The target is a GRAM domain-containing protein from Bacillales: MTWLAAQPYYKVQREVSGLEQKTVVHDRTMYLYPDKIATERRQFPIGDVFDMSYRKMGGEGGMLYFHTKQGVYSYMVKDDPRNFIGAFKELVAGK

The starting binder is a nanobody (VHH): EVQLVESGGGLVQPGGSLTLSCAASGFTISSDVMAWYRQAPGKKRELVAGISIEGRTKYMDSVKGRFTISRDNAKNSVYLQMNSLRAEDTAVYYCATVYTGILGGRIVPFALWGQGTLVTVSS

Co-folded model of the target and the binder:
Amino acid sequence: MTWLAAQPYYKVQREVSGLEQKTVVHDRTMYLYPDKIATERRQFPIGDVFDMSYRKMGGEGGMLYFHTKQGVYSYMVKDDPRNFIGAFKELVAGK
Amino acid sequence: EVQLVESGGGLVQPGGSLTLSCAASGFTISSDVMAWYRQAPGKKRELVAGISIEGRTKYMDSVKGRFTISRDNAKNSVYLQMNSLRAEDTAVYYCATVYTGILGGRIVPFALWGQGTLVTVSS
């Protein structure tokens, strides 16, 4: 299986044990295929995703948004996802 | 102070037309994707139409050719022109975008939704 683009993203999980709290960061990667976008827990058929957008946050990184038939999904990214978004937009423009 | 306000809903006969408006305040609509969703009683919310930052549009199949989404950046507004309305178009219509704000010293991303405007298609 050959993906067209890949984008690192991460998830932050707060764990609470008694009086202590810990922040655990899970590094993940999403993949753009001709027919879908695959994330760790979810696959999006290409036809379900209308567009993607990115909003930079304070400091480094930002939020990558998928605008879909079911609503808006967000992913925390450390790197500007402009190449991933560009690959997606080229793919949907070719259809 | 950041909000989306829909208007233009109402009662209309089958085959009729309505224009929905979505006015933004506290931010500029040209900075992200704008979309219309709808939800009929007992149904899941569904995308009706979207317009990208670049102006590219997308429509659900059942409304293609009948509905038109447009953006007026000068009026900070998004519109949905609905023609040839059918009973199955009856729903509450919401406009939506993405807004990232500061809450309690943290940057918090969230989808921003309007309150909705009711469209009823009935004879």
């Amino acid at each position: 299986m050959t993906w067209l683009a890949a984008q690192p993203y991460y998830k932050v999980q707060r764990e609470v044990s008694g009086l202590e709290q810990k922040t655990v960061v899970h590094d993940r990667t999403m993949y753009l295929y001709p027919d879908k976008i695959a994330t760790e827990r979810r696959q999006f058929p290409i036809g379900d995703v209308f567009d993607m957008s990115y909003r930079k946050m304070g400091g480094e990184g930002g939020m990558l948004y998928f605008h879909t038939k079911q609503g808006v999904y967000s992913y925390m990214v450390k790197d500007d996802p402009r190449n991933f978004i560009g690959a997606f937009k080229e793919l949907v423009a070719g259809k | 102070e950041v909000q989306l306000v829909e208007s233009g809903g109402g009662l209309v006969q089958p085959g009729g037309s309505l224009t929905l408006s979505c006015a933004a305040s506290g931010f500029t609509i040209s900075s992200d994707v704008m979309a219309w969703y709808r939800q009929a009683p007992g149904k899941k919310r569904e995308l009706v139409a979207g317009i990208s930052i670049e102006g590219r549009t997308k429509y659900m199949d059942s409304v293609k050719g009948r509905f038109t989404i447009s953006r007026d950046n000068a009026k900070n507004s998004v519109y949905l022109q609905m023609n040839s309305l059918r009973a199955e178009d009856t729903a509450v219509y919401y406009c939506a975008t993405v807004y990232t704000g500061i809450l309690g010293g943290r940057i918090v991303p969230f989808a921003l939704w309007g309150q909705g405007t009711l469209v009823t298609v009935s004879s």

The site of interest lies mostly on the target's strands, which present aromatic F50, Y65 and H67, charged D51 and R55, and hydrophobic M63 and V72. Loop residues such as M57 and G58 lie alongside. Numbering runs sequentially along each chain, with no antibody scheme, and every substitution is in the binder.

Every structure and outcome here is computed, and nothing is measured. Each trial modifies the incumbent, the best design so far. At first that is the starting nanobody, which has no reliably predicted position on the target.

Where does a variant with S52V and E54D, both in CDR2, land relative to the incumbent? Below it in predicted binding. Valine replaces a hydroxyl with a branched hydrocarbon, and aspartate holds the negative charge on a shorter arm. Neither design docks convincingly, so contacts cannot explain the drop.

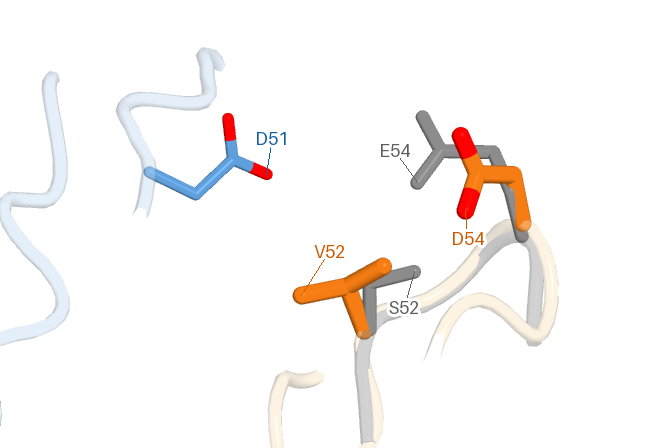
S52V and E54D with target D51, the old binder overlaid on the new pose; close-ups show old side chains in gray, new ones in orange and target residues in blue. Only one of the repeated predictions is pictured each time, with dashes for its possible hydrogen bonds; the text goes by what most predictions agree on, which may be fewer bonds.

Do T57L in CDR2 and T100W in CDR3 make a weaker or a stronger binder? A weaker one, the prediction says. Two small polar side chains become larger and more hydrophobic. The placement stays uncertain, and the cost cannot be assigned to either.

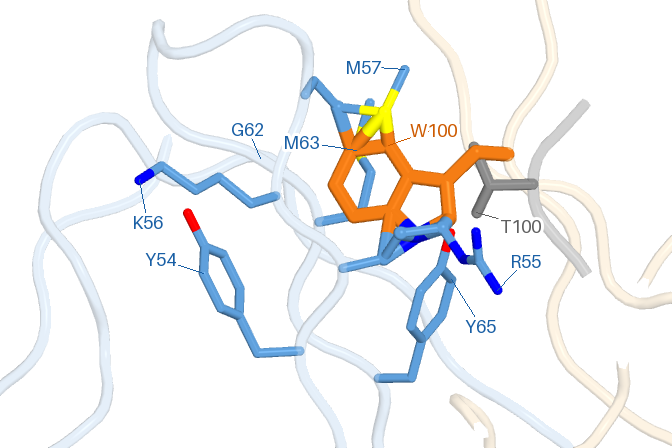
T100W with target Y54, R55, K56, M57, G62, M63 and Y65.

If the incumbent acquires S31F in CDR1, which way is binding expected to move? Downward, most likely. This substitution comes alone, so an aromatic ring appears to suit the position less well than serine, though there is no dependable pose to show why.

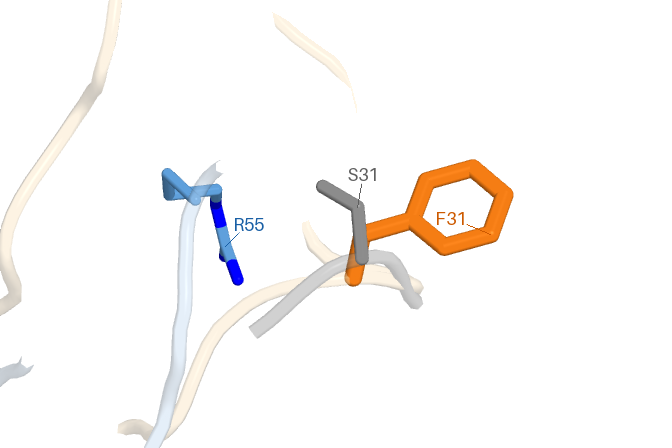
S31F with target R55.

Is K58M in CDR2 a gain, a loss or neutral? A predicted loss. Methionine keeps much of lysine's length but lacks its charged amine. That group may matter, although neither model is firm enough to identify a partner for it.

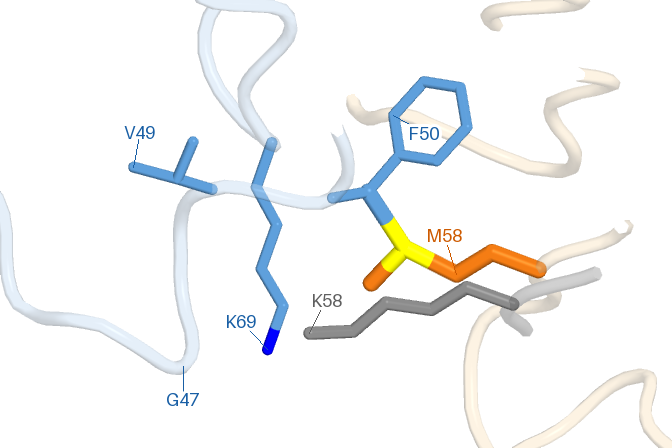
K58M with target G47, V49, F50 and K69.

Which is predicted to bind more strongly, the incumbent or a CDR1 variant with S31L and V33Q? The incumbent. Both substitutions add bulk, hydrophobic at 31 and polar at 33. With the docking unresolved, either could be responsible.

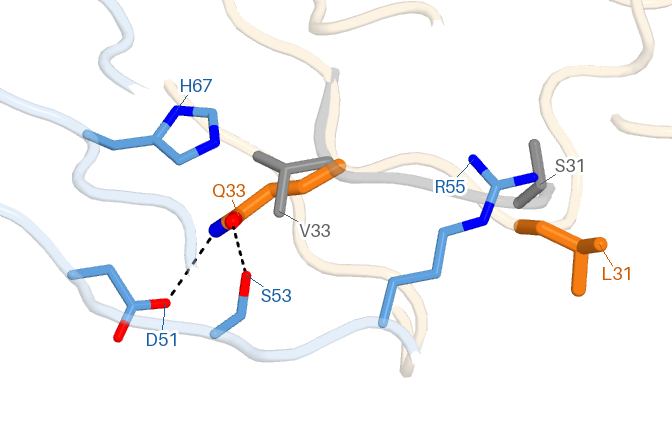
S31L and V33Q with target D51, S53, R55 and H67, the old binder overlaid on the new pose.

Where do V33T in CDR1 and P109Y in CDR3 leave the design? About on par with the incumbent in predicted binding, so neither is carried forward. This variant does, however, have interpretable contacts. Its T33 rests against target F50 and H67 and hydrogen-bonds to target D51, while its Y109 lies against target M57 and M63. These contacts do not explain the tie, and the separate effects of the two substitutions are unknown.

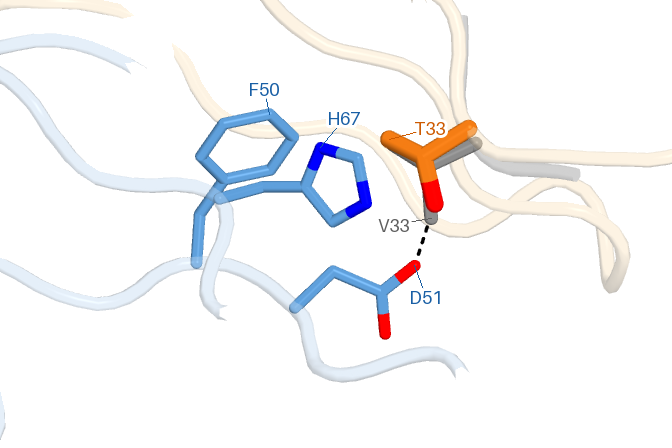
V33T with target F50, D51 and H67.

Is the binder weaker or stronger with G50M in CDR2 and R106Y in CDR3? Weaker, as modelled. Methionine adds a side chain where there was none, and tyrosine trades a positive charge for an aromatic ring. No trustworthy pose emerges to say which matters.

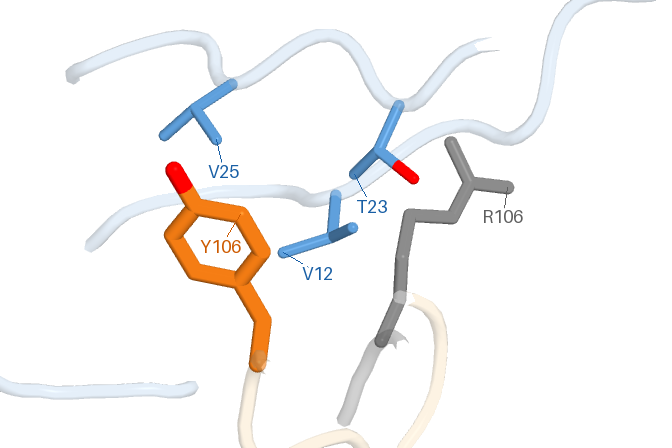
R106Y with target V12, T23 and V25, the old binder overlaid on the new pose.

Which way would predicted binding move with E54R in CDR2 and I107V in CDR3? Down. The first reverses a charge and the second trims a hydrophobic side chain by one carbon. The reversal is the larger chemical change, but it is not tested alone, and the contacts remain uncertain.

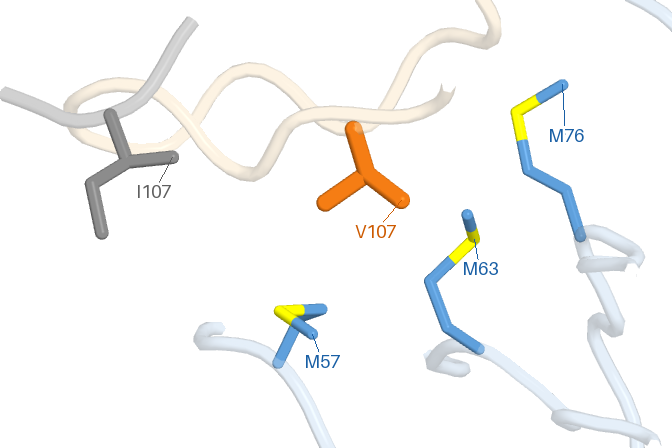
I107V with target M57, M63 and M76, the old binder overlaid on the new pose.

Does T100P in CDR3 count as a gain, a loss or neutral? A computed loss. Proline removes both the hydroxyl and the backbone NH, and it restricts the loop's shape. Without a settled pose, any of these is a possible cause.

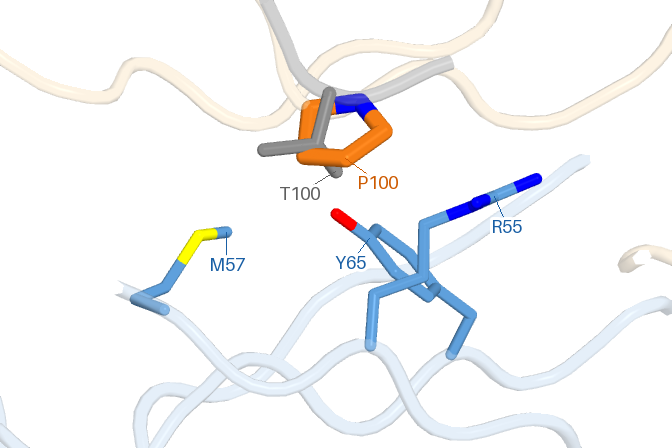
T100P with target R55, M57 and Y65.

How does D32E in CDR1 rank against the incumbent? The incumbent, still the starting sequence, is predicted to bind more strongly. The charge is unchanged and the side chain is one carbon longer, which suggests that the acid's exact position matters. No reliable contacts are available to confirm this.

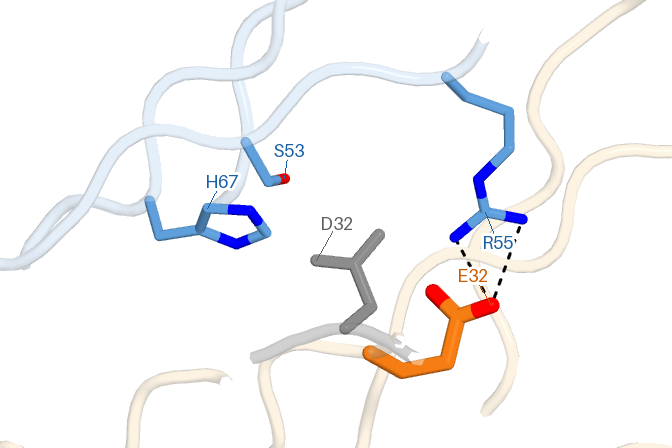
D32E with target S53, R55 and H67.

Where does the pairing of V33T in CDR1 and T100S in CDR3 land? Above the incumbent in predicted binding, and both substitutions are carried forward. The previously uncertain interface now takes shape. Binder T33 nestles against target F50, D51 and H67 and hydrogen-bonds to that aspartate, while binder S100 hydrogen-bonds to target R55.

Threonine has roughly valine's shape but adds a hydroxyl, a plausible match for an acid flanked by rings. Serine keeps threonine's hydroxyl with less bulk, whereas tryptophan and proline, both in lower-ranked variants, discard it. Still, V33T only ties when paired with P109Y, and neither of the present substitutions is tested alone, so the credit belongs to the pair.

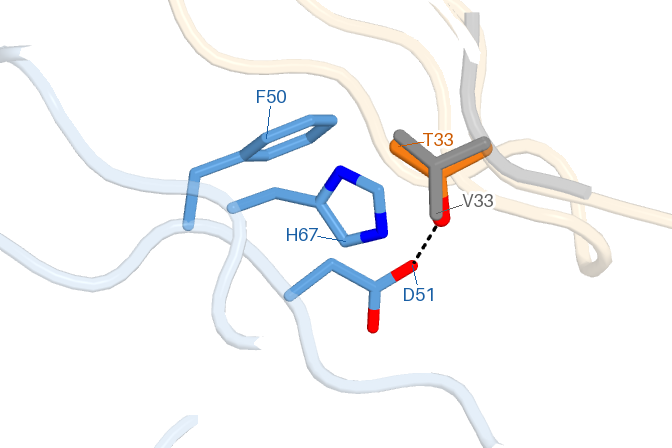
V33T with target F50, D51 and H67.

Do L103I and R106L, both in CDR3, weaken or strengthen this new incumbent? Neither: predicted binding is about equivalent, and the incumbent stays. Position 103 makes no consistent target contact with either side chain. Binder R106 leans on target G58, and leucine gives that up at no evident cost, so the contact seems dispensable.

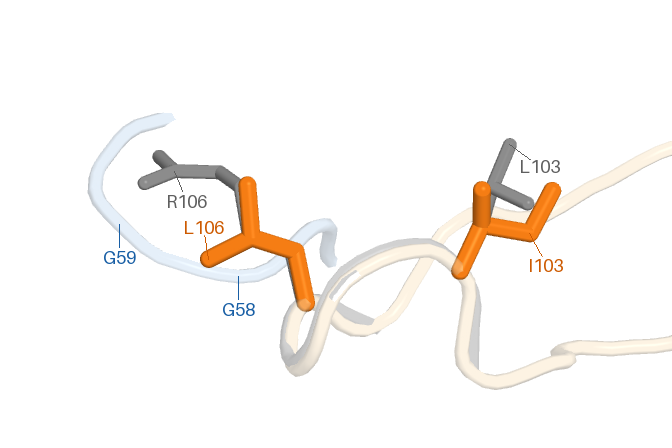
L103I and R106L with target G58 and G59.

If the incumbent instead acquires R106S alone, which way is binding expected to go? Upward, and the substitution is kept. Serine only grazes target G58, where arginine sat against it, so added contact does not explain the gain. A small polar residue may suit this part of CDR3 better than a large one. That would fit the leucine and tyrosine variants failing to improve, although each carries a second substitution.

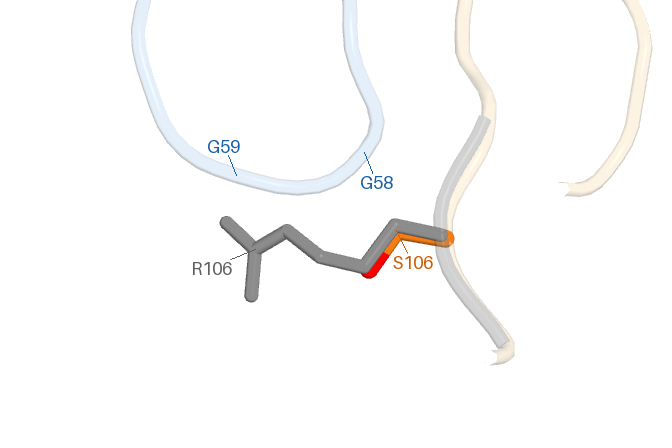
R106S with target G58 and G59.

Are R56K in CDR2 and V98W in CDR3 together a gain, a loss or neutral? A large predicted loss. In the incumbent, R56 forms a salt bridge with target D51 and a hydrogen bond to the backbone of target F50, while V98 fits against target R55 and Y65. The variant can no longer be placed with confidence. Lysine keeps the charge but lacks arginine's broad array of hydrogen-bond donors, and tryptophan may be too large for valine's space. Either or both could disrupt the interface.

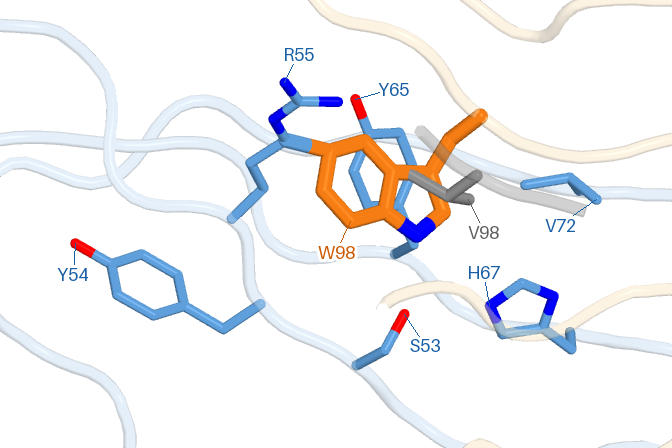
V98W with target S53, Y54, R55, Y65, H67 and V72.

Which binds more strongly in the prediction, the incumbent or its CDR3 variant A111P? The incumbent, by a wide margin. Binder A111 touches target V72, and proline keeps that contact while also reaching target Y65. Elsewhere, though, target R55 loses its backbone hydrogen bond with binder S31 and its packing with binder V98. Proline's rigidity may shift the loop and its neighbours, so that a local contact comes at the expense of the wider fit.

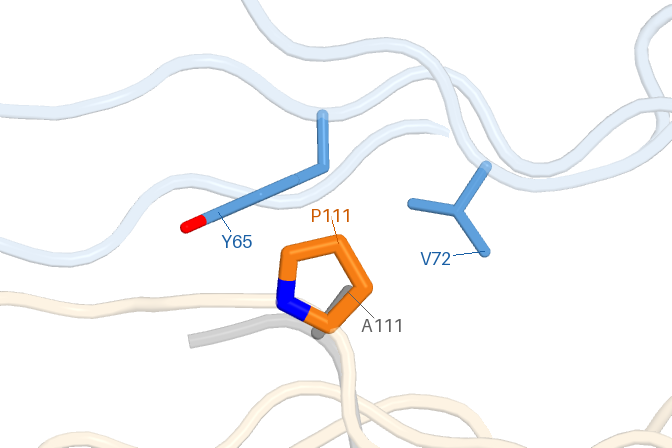
A111P with target Y65 and V72.

Where does a variant with S31D in CDR1 and Y99V in CDR3 land? Above the incumbent in predicted binding, so both substitutions stay. The backbone hydrogen bond between binder S31 and target R55 gives way to a glancing contact from D31. Binder position 99 only brushes that arginine, before and after, while binder V98 exchanges its packing on it for a backbone hydrogen bond.

An acid near target R55 may be electrostatically favorable, in contrast to the hydrophobic phenylalanine and leucine tried at 31. The smaller valine might also let CDR3 settle differently. The trial cannot separate these effects.

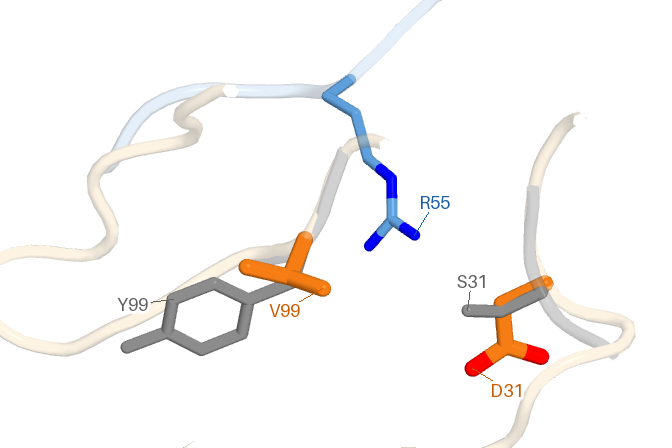
S31D and Y99V with target R55.

The best design overall carries S31D, V33T, Y99V, T100S and R106S. It ranks far above the start in predicted binding, and its interface is modelled with moderate confidence.

Its sequence is: EVQLVESGGGLVQPGGSLTLSCAASGFTISDDTMAWYRQAPGKKRELVAGISIEGRTKYMDSVKGRFTISRDNAKNSVYLQMNSLRAEDTAVYYCATVVSGILGGSIVPFALWGQGTLVTVSS

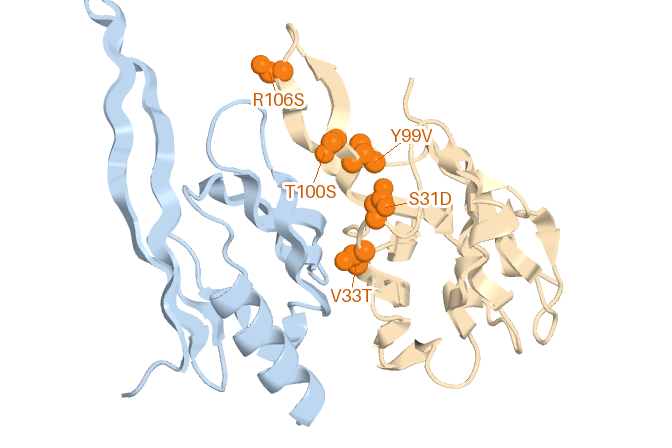
The final complex, with the target in pale blue, the binder in pale orange and side chains that differ from the start as orange spheres.

For this target, the predictions favor well-placed polar groups around its D51 and R55. Target D51 takes a hydrogen bond from the compact binder T33 and a salt bridge from binder R56. Target R55 pairs with the short acid of binder D32 and hydrogen-bonds with binder S100. In CDR2, the acidic E54 pairs with target K89, and K58 reaches the backbone of target G47.

Modest hydrophobic side chains supply much of the packing: binder V98 against target Y65, binder P109 against target M57, M63 and Y65, and binder A111 against target V72. The binder's framework residues Y37, L47 and W113, never varied here, meet the target stretch from T68 to G71.

The predictions also favor a small polar residue at binder position 106. They disfavor bulky hydrophobic residues at 31, a longer acid at 32, methionine at 58, and proline at 100 or 111. On the less direct evidence of paired substitutions, they also argue against tryptophan at 98 or 100, lysine at 56 and a reversed charge at 54.